A phenylalanine on a helix, with a methionine nearby and acidic side chains around it, marks this antibody Fv's site on a phosphopantetheine-binding protein from Comamonadaceae. All structures and effects on binding here are a prediction model's plausible guesses, not measurements.

Target sequence: MPSTTFQTIARIAEEEHRCDPALLKPEVPLADLGLDSLALMEFIFSVEDALKLRLPEERLDPREAGITLGDLCAAIDAHMAQQQGAGTASATPAHA

Starting Fv: VH: QVQLVQSGAEVKKPGSSVKVSCKASGYTYPYILIHWVRQAPGQGLEWMGIIDVTEGTKYYNQRFKGRVTITADESTSTAYMELSSLRSEDTAVYYCARQERSRLTALYWGQGTLVTVSS VL: DIVMTQTPLSLSVTPGQPASISCRSSQSLLKASGVNRLHWYLQKPGQSPQLLIYKASNRESGVPDRFSGSGSGTDFTLKISRVEAEDVGVYYCMQSYQHPSTFGQGTKLEIK

Computed backbone of the complex, before any changes:
């Protein structure tokens, strides 16, 4: 089952930008979604807003050739994990 | 903070063209999206188009049906709006405005450029 | 094009009294991301429009807390809990749901 992050990315791509659902797989480059630069920026901004974060440009530049949906998802997950690590001092005993 | 500075006021004859510039400064990353909006005296706001200054991708309001041309010079971070075949009803203040990433297309406006079309 | 309708088009308000401005869109402005693409601007006399409220209900930095935005979908409201002299100007709603962006007609606020 795809991650919650990937599910959010895919839903926005399909519903807001009418991307072909068959293209919404981790290995697919952002450049292959059929979005011009205006639409690509709107897509990225909508994802950031839905997940309540701002992805630092140094972590991922969505205009770079070869950047995939999976890369976007991984960059977001890594960013969220960094934020979560700062706030999880007593949240989960699993690391005990 | 991004600052927008527009070119000065212009007086034009009917049938001529006007080109208004909008220089953006203070950007720390290449997301420079510039909107153009005009306001006739005593009237409301009318959206004219948008350009990605970096990539040159643009979208025009069809109301202007080929009379508006929006361009950009990435090296100077400057957007341009040219309106051709001017008529007296094109008399307006022309604004450029930048799109703010964290506020999802909320706009921050330049100072405006008055274009007066009269014989 | 999305038609934006503001009511009233004019308000005359005694200082210290509340004001309320309605903005209605011809279609929903709610994106799949859960965001309403509706923004409010104030244009003070002789000035450029300035952002008051973004995404329906978020106050821009520096905007007094007497301003609030509410609503979702097609119906939005800007409220000023106590009008002050500096609030004079024309208020516009704008949709950024799709191109072309469109504005309401404006609501002129005056002090009486």
């Amino acid at each position: 089952m795809p991650s919650t992050t990937f599910q959010t990315i895919a839903r926005i791509a399909e519903e807001e930008h009418r991307c072909d659902p068959a293209l919404l797989k981790p290995e697919v480059p952002l450049a292959d979604l059929g979005l011009d630069s205006l639409a690509l920026m709107e897509f990225i901004f909508s994802v950031e807003d839905a997940l309540k974060l701002r992805l630092p440009e140094e972590r991922l530049d969505p205009r770079e050739a070869g950047i995939t949906l999976g890369d976007l998802c991984a960059a977001i997950d890594a960013h969220m994990a960094q934020q979560q690590g700062a706030g999880t001092a007593s949240a989960t005993p699993a690391h005990a | 903070q991004v600052q927008l500075v527009q070119s000065g006021a212009e007086v034009k004859k009917p049938g001529s063209s006007v080109k208004v510039s909008c220089k953006a400064s203070g950007y720390t990353y290449p997301y420079i999206l510039i909107h153009w909006v005009r306001q006739a005296p005593g009237q409301g706001l009318e959206w004219m188009g948008i350009i990605d200054v970096t990539e040159g991708t643009k979208y025009y309001n069809q109301r202007f049906k080929g009379r508006v041309t929006i361009t950009a010079d990435e090296s100077t971070s400057t957007a341009y709006m040219e309106l051709s075949s001017l008529r007296s009803e094109d008399t307006a203040v022309y604004y450029c405005a930048r799109q703010e990433r964290s506020r999802l297309t909320a706009l921050y406006w330049g100072q405006g450029t008055l274009v007066t079309v009269s014989s | 094009d999305i038609v934006m309708t503001q009511t009233p088009l004019s308000l005359s308000v005694t200082p210290g009294q509340p004001a309320s401005i309605s903005c209605r869109s011809s279609q929903s402005l709610l994106k799949a991301s859960g965001v309403n693409r509706l923004h409010w601007y104030l244009q003070k006399p002789g000035q450029s429009p300035q952002l008051l409220i973004y995404k329906a209900s978020n106050r821009e930095s520096g905007v007094p807390d007497r301003f609030s935005g509410s609503g979702s979908g097609t119906d939005f409201t800007l409220k000023i809990s106590r009008v002050e002299a500096e609030d004079v100007g024309v208020y516009y709603c704008m949709q950024s749901y799709q191109h072309p962006s469109t504005f309401g007609q404006g609501t002129k606020l005056e002090i009486k």

Numbering runs sequentially along each chain, not by an antibody scheme. Binder residues are marked heavy-chain or light-chain, and unmarked residues, such as that central Phe45, are the target's. Each variant is built on and compared with the incumbent, the best design so far.

Is the interaction likely to be reinforced by heavy-chain Q99Y/light-chain S33R? The CDR-H3 glutamine hydrogen-bonds to Glu42, while the CDR-L1 serine touches Ile12 and hydrogen-bonds to Glu16.

No, it is likely to be badly undermined, and the starting design stays. The model cannot place this variant reliably, so no contacts explain the loss. Either larger side chain may crowd a close polar contact.

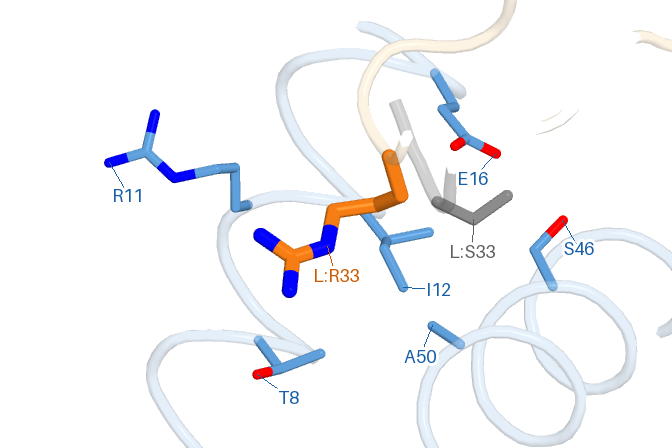
Light-chain S33R is shown near Ile12, Glu16 and Ser46, with the old side chain gray, the new one orange and target residues blue. Throughout, dashed lines are the polar contacts of just the one model drawn; a bond that most other predictions lack is treated as absent in the text.

What is the impact of heavy-chain T57Y/light-chain K31H on binding strength? The CDR-H2 threonine rests against Asp36 and Leu38 and hydrogen-bonds to Ser37. The CDR-L1 lysine lies against Glu16.

Predicted strength decreases sharply, and both swaps are dropped. No dependable structure emerges. Tyrosine may be too large for the threonine's niche, or histidine may supply too little positive charge beside a glutamate.

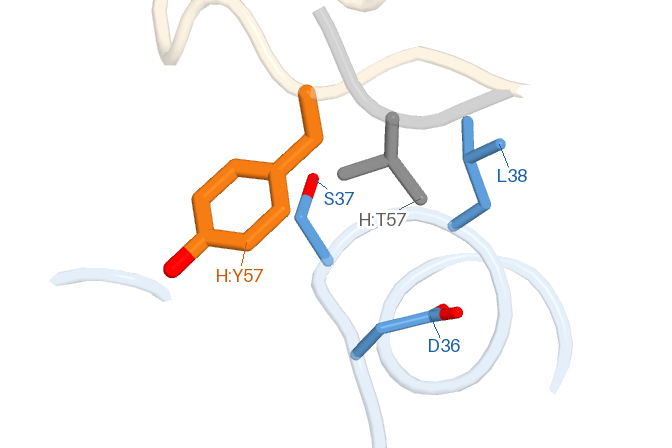
Heavy-chain T57Y is shown with Asp36, Ser37 and Leu38.

Does heavy-chain I51Y/light-chain R37H make a stronger binder, a weaker one, or no change? The CDR-H2 isoleucine only grazes Leu38, whereas the CDR-L1 arginine forms a salt bridge with Glu42 and a hydrogen bond with Ser46.

A much weaker binder is predicted, so the incumbent stands. The variant's placement is uncertain, but histidine, shorter and mostly neutral, would plausibly lose the salt bridge. The tyrosine could also disturb its own loop.

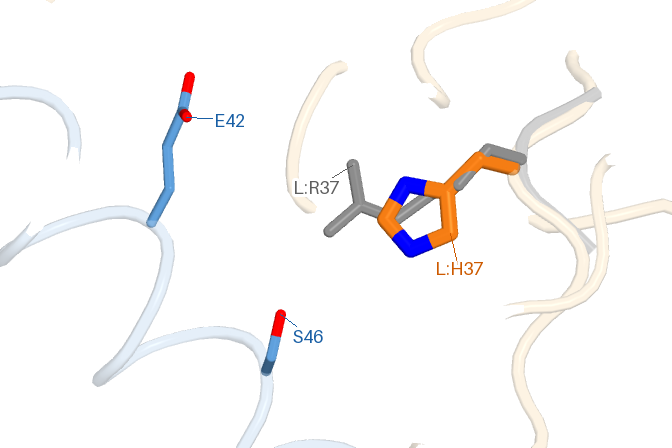
Light-chain R37H appears beside Glu42 and Ser46.

Does heavy-chain I50F/R101Y raise, lower or preserve binding? The CDR-H2 isoleucine touches Leu38. The CDR-H3 arginine lies against Phe45 and the like-charged Arg54, pairs with Glu48 and hydrogen-bonds to the Leu55 backbone.

It greatly lowers predicted binding and is discarded. With no trustworthy complex, the cause stays open: tyrosine cannot replace the arginine's charge, and phenylalanine may crowd Leu38.

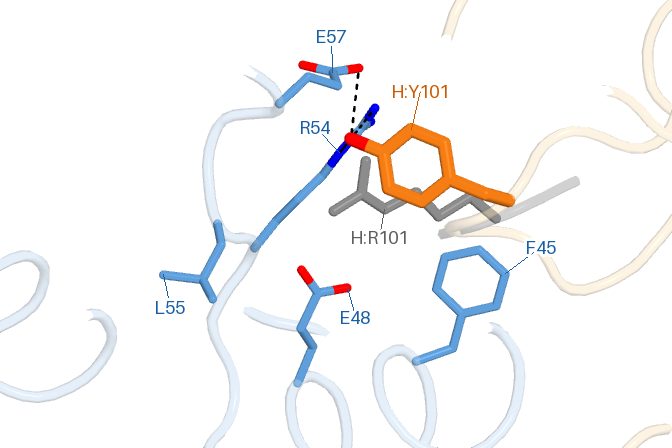
Heavy-chain R101Y is drawn among Phe45, Glu48, Arg54 and Leu55.

How would binding shift with heavy-chain Y31W/light-chain R37K? The CDR-H1 tyrosine contacts Met41 and Arg63, and the arginine holds Glu42 and Ser46.

It would probably not shift, so the incumbent remains. Tryptophan adds contact with Phe45 and Pro62, while lysine keeps the Glu42 salt bridge but loses the Ser46 bond. Light-chain Val35 reaches Asp49 and light-chain Ser33 leaves Ile12, so gains and losses may cancel.

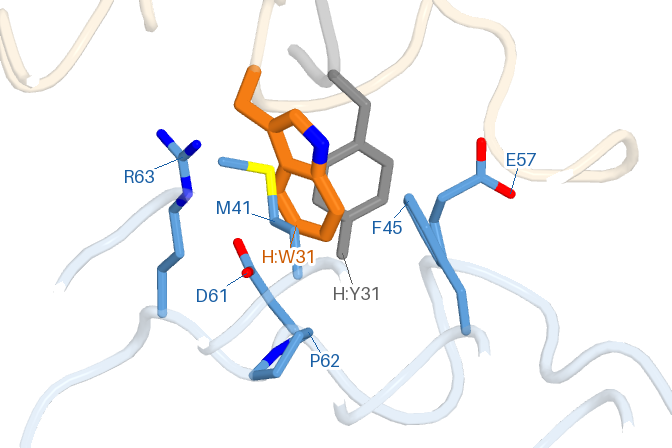
Heavy-chain Y31W is shown with Met41, Phe45, Pro62 and Arg63.

Is heavy-chain Y31S/D52F likely to reinforce the interaction? The tyrosine leans on Met41 and Arg63, and the CDR-H2 aspartate hydrogen-bonds to Ser37 and pairs with Arg63.

No, it likely leaves it as is, and neither swap is kept. Serine hydrogen-bonds to Glu57, and phenylalanine covers Ser37, Leu38, Met41 and Pro62. The new ring may make up for the lost one beside Met41.

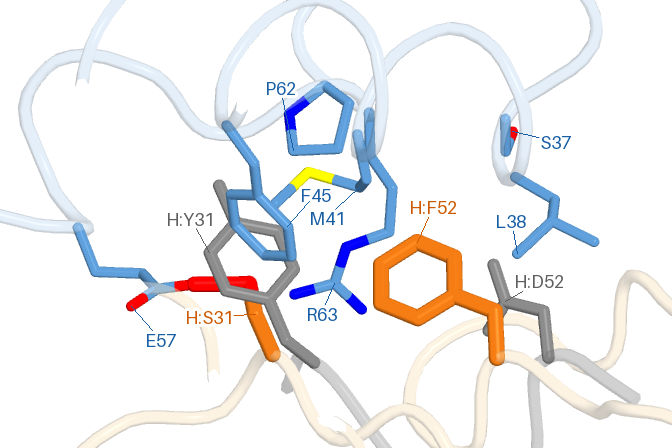
Heavy-chain Y31S/D52F appears with Ser37, Leu38, Met41, Glu57 and Pro62.

What does heavy-chain P30G/L104E do to binding strength? The CDR-H1 proline hardly reaches Arg63, and the CDR-H3 leucine sits against Phe45 and Asp49.

Computed strength increases, making this variant the incumbent. The glycine backbone hydrogen-bonds to Glu57. Glutamate still touches Phe45 and forms a salt bridge with Arg54, despite lying near the negative Asp49. A freer backbone, a polar side chain at this charged rim, or both may account for the gain.

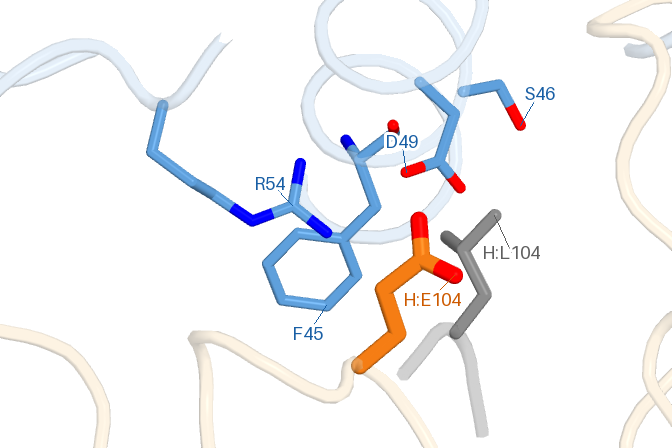
Heavy-chain L104E is drawn beside Phe45, Asp49 and Arg54.

On this new background, is heavy-chain Y31W/light-chain R37K stronger, weaker or unchanged? The tyrosine now touches only Met41, and the arginine still engages Glu42 and Ser46.

It is predicted to be stronger, and both swaps carry forward. Tryptophan spreads over Met41, Ile44, Phe45, Pro62 and Arg63, with its backbone bonded to Glu57, while lysine retains Glu42. The same pair made no difference earlier, so context matters. Perhaps the neighboring heavy-chain Gly30 lets the large ring settle better.

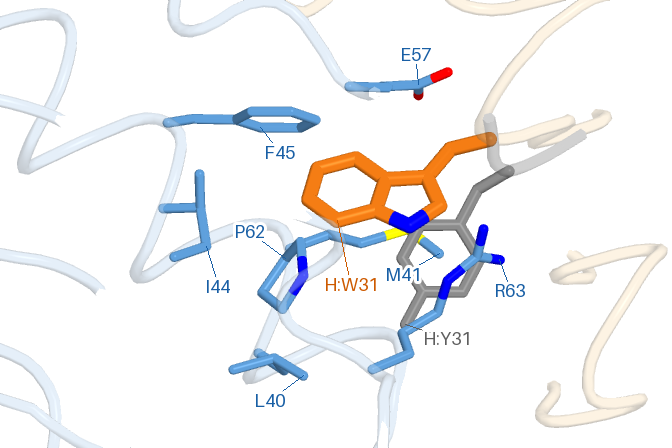
Heavy-chain Y31W is shown among Met41, Ile44, Phe45, Glu57 and Pro62.

Is binding raised, lowered or preserved by heavy-chain W31Y/E104L, which restores two starting residues? The tryptophan covers the patch around Met41. In this incumbent's model, the glutamate touches Phe45 near Asp49 without bridging to Arg54.

Modelled binding is lowered steeply, and the incumbent holds. Tyrosine gains a hydrogen bond to Asp61 but gives up Ile44, Phe45 and the Glu57 backbone bond, while leucine touches only Phe45. Reduced nonpolar coverage or a greasy residue among charges could be responsible.

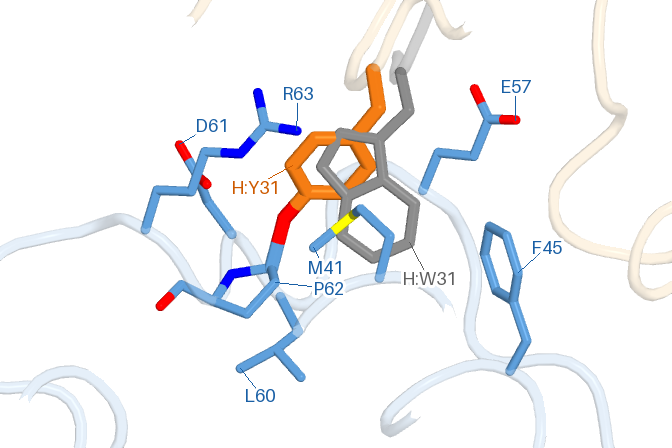
Heavy-chain W31Y appears with Met41, Phe45, Asp61, Pro62 and Arg63.

How would binding move if the Fv took on heavy-chain L33V/S102D? The CDR-H1 leucine contacts Met41, and the CDR-H3 serine touches and hydrogen-bonds to Arg54.

It would probably strengthen, and this variant becomes the incumbent. Valine meets both Leu38 and Met41, heavy-chain Trp31 reaches Leu40, and heavy-chain Tyr59 bonds to Asp36. The aspartate merely brushes Arg54, so closer seating around valine seems a likelier cause than a new charge pair, though neither swap is tested alone.

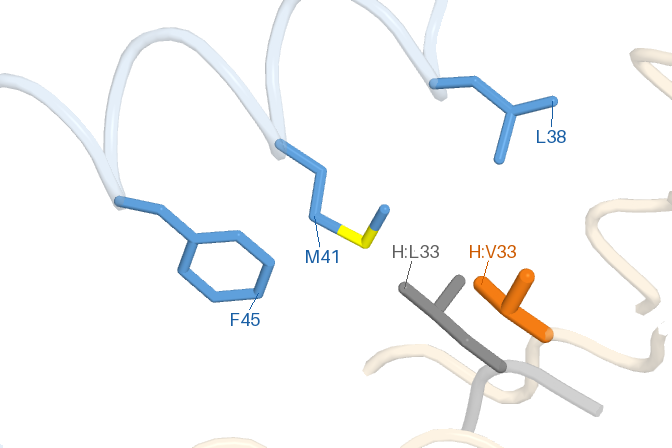
Heavy-chain L33V is shown with Leu38, Met41 and Phe45.

Is the interaction likely to be reinforced by heavy-chain E104W/light-chain S33V? The glutamate now lies against Phe45 and pairs with Arg54. The serine touches Ser46 and Ala50, its backbone bonded to Glu16.

No, it is likely to be severely undermined, and the swaps are rejected. Tryptophan keeps only Phe45. Valine adds contact with Ile12 and Glu16, but light-chain Ala32 loses its backbone bond to Arg11. Lost polarity in CDR-H3 or crowding in CDR-L1 may outweigh the added packing.

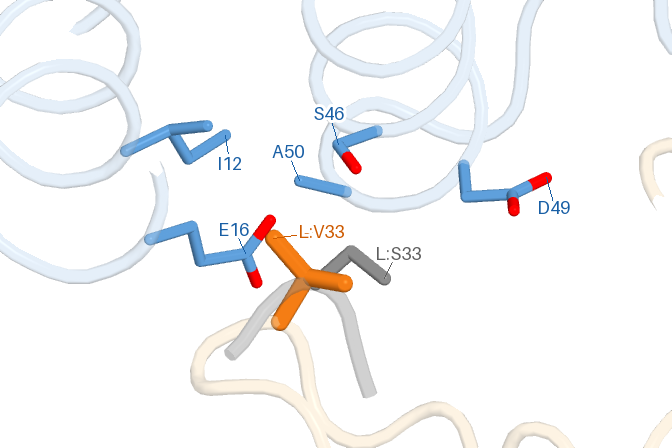
Light-chain S33V is drawn among Ile12, Glu16, Ser46 and Ala50.

How does heavy-chain G30A/light-chain A32L affect binding strength? The glycine backbone bonds to Glu57. The CDR-L1 alanine touches Glu15 and Glu16 and makes backbone bonds to Arg11 and Glu16.

Expected strength is essentially unaffected, so nothing is carried forward. The new alanine loses the Glu57 bond and the leucine loses the Arg11 bond, while light-chain Lys31 gains a salt bridge with Glu16. Either this compensates, or those backbone bonds matter little.

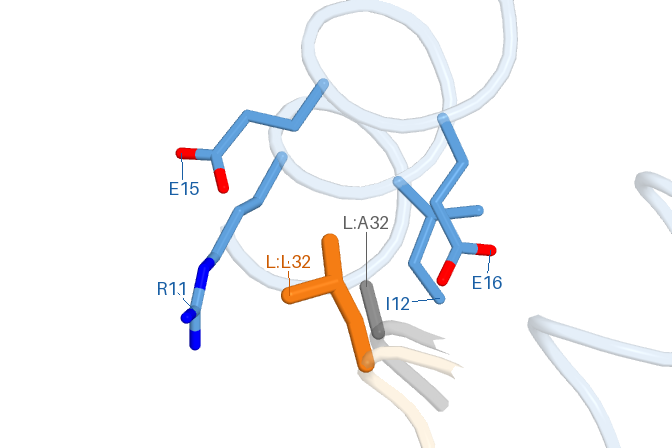
Light-chain A32L appears beside Arg11, Glu15 and Glu16.

Where does heavy-chain Q99L/light-chain A32V belong: stronger, weaker or no change? The glutamine now just skims Met41 and Phe45, and the alanine sits by Arg11, Glu15 and Glu16.

No real change is predicted, and the incumbent stays. Leucine settles against Met41 and Phe45, while valine touches Arg11 without hydrogen-bonding to it and keeps the Glu16 backbone bond. The contacts do not show why the extra nonpolar packing brings no gain.

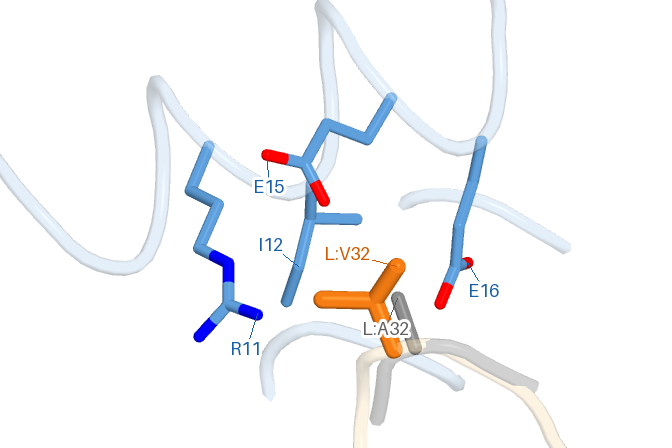
Light-chain A32V is shown with Arg11, Ile12, Glu15 and Glu16.

Does heavy-chain E100D/E104Q raise, lower or preserve binding? The first of these CDR-H3 glutamates has no lasting target contact. The second touches Phe45 and pairs with Arg54, close to Asp49.

It roughly preserves predicted binding and is not adopted. Aspartate likewise finds no steady partner, while glutamine keeps Phe45 and hydrogen-bonds to Asp49. That bond and relief from repulsion may offset the lost salt bridge, suggesting that polarity matters more here than charge.

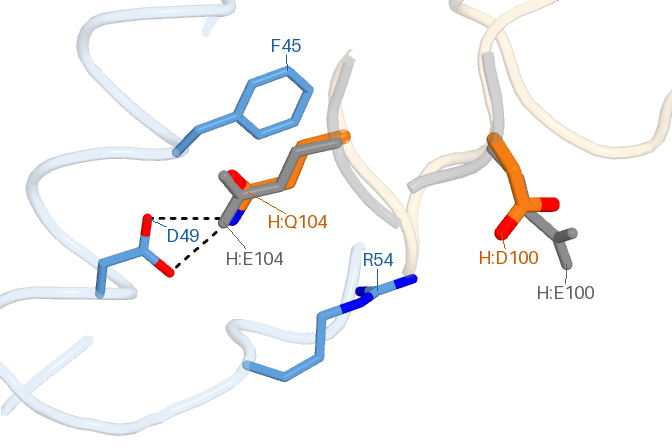
Heavy-chain E100D/E104Q is drawn with Phe45, Asp49 and Arg54.

How would binding shift with heavy-chain V33I/light-chain S33I? The valine contacts Leu38 and Met41, and the serine lies against Ser46 and Ala50 with its backbone bonded to Glu16.

It would likely weaken a great deal, leaving the incumbent in place. The heavy-chain isoleucine keeps the same partners. The light-chain one adds packing against Ile12 and Glu16, and light-chain Ala32 again loses its Arg11 bond. That loss is tolerated in other variants, so strain from a branched side chain between the helices is a better guess, though the heavy-chain swap may contribute.

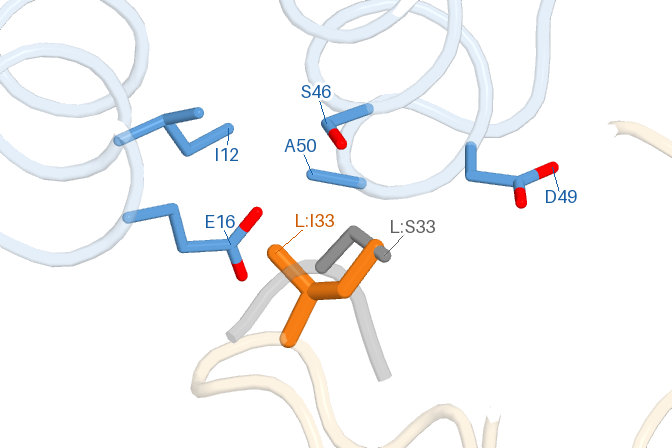
Light-chain S33I appears among Ile12, Glu16, Ser46 and Ala50.

Is heavy-chain G30N/light-chain S33G likely to reinforce the interaction? The glycine and serine make backbone bonds to Glu57 and Glu16 respectively, and the serine also touches Ser46 and Ala50.

No, binding is likely left about as it is, and the incumbent is retained. Asparagine makes backbone bonds to Glu57 and Arg63. The new glycine trades the serine's contacts for a bond between its backbone and that of Ala50, consistent with a spot that suits small residues.

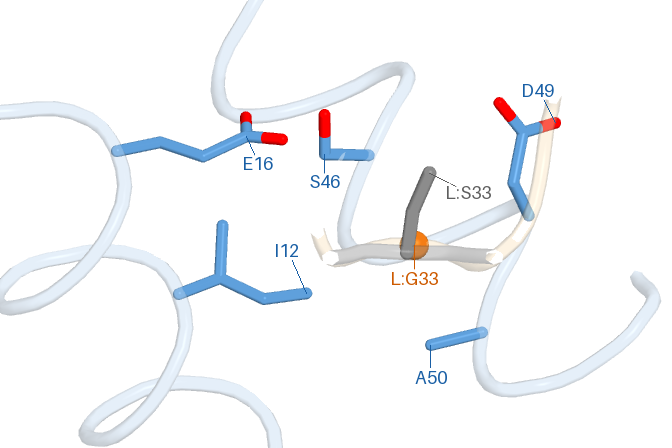
Light-chain S33G is shown with Glu16, Ser46, Asp49 and Ala50.

What impact does heavy-chain Y29D/T54S have on binding strength? The CDR-H1 tyrosine rests on Glu57, and the CDR-H2 threonine makes only glancing contact with Arg63.

Computed strength is about the same, and the swaps are set aside. Aspartate still touches Glu57 and serine remains marginal, although heavy-chain Trp31 loses Leu40. Both swapped side chains probably sit too near the edge to matter much.

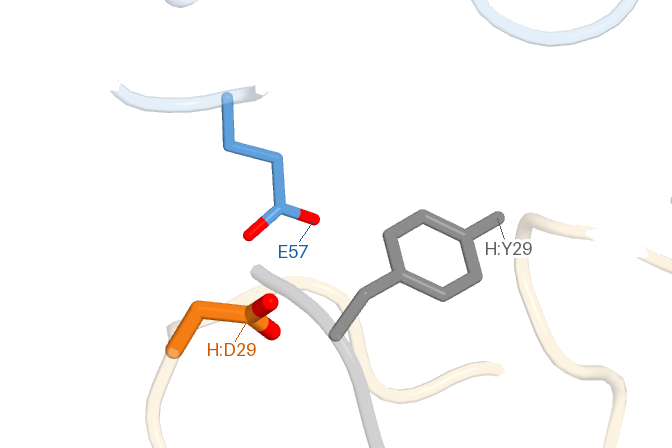
Heavy-chain Y29D is drawn beside Glu57, with the old binder overlaid on the new pose.

The best design overall carries heavy-chain P30G/Y31W/L33V/S102D/L104E and light-chain R37K. It is predicted to bind far better than the starting Fv, and its interface is modelled with confidence.

Final Fv: VH: QVQLVQSGAEVKKPGSSVKVSCKASGYTYGWIVIHWVRQAPGQGLEWMGIIDVTEGTKYYNQRFKGRVTITADESTSTAYMELSSLRSEDTAVYYCARQERDRETALYWGQGTLVTVSS VL: DIVMTQTPLSLSVTPGQPASISCRSSQSLLKASGVNKLHWYLQKPGQSPQLLIYKASNRESGVPDRFSGSGSGTDFTLKISRVEAEDVGVYYCMQSYQHPSTFGQGTKLEIK

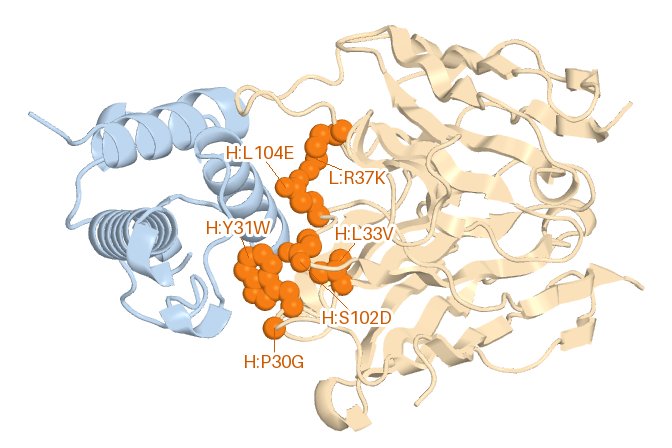
The whole final complex shows the target in pale blue and the binder in pale orange, with side chains that differ from the start as orange spheres.

What, then, does this target want? Because the swaps come in pairs, single-position preferences are inferences. On the nonpolar patch, the predictions favor a broad aromatic, heavy-chain Trp31, over Leu40, Met41 and Pro62, with a flexible neighbor such as heavy-chain Gly30 in place of proline. Compact heavy-chain Val33 and Ile50 cover Leu38, and heavy-chain Asp52, Thr57 and Tyr59 supply hydrogen bonds around Asp36 and Ser37.

Along the acidic helix, they favor positive partners: light-chain Lys37 for Glu42, heavy-chain Arg101 for Glu48 and light-chain Lys55 for Asp49. Heavy-chain position 104, between Phe45, Asp49 and Arg54, suits a polar glutamate or glutamine, and light-chain position 33 suits a small serine or glycine.

The predictions disfavor variants with bulky or branched residues at light-chain 33, histidine at light-chain 31 or 37, leucine or tryptophan at heavy-chain 104, or aromatic rings at heavy-chain 50, 51, 57, 99 or 101. Extra contact alone does not reliably improve predicted binding. The favored designs put bulk over the Met41 patch and keep polar partners along the charged rim.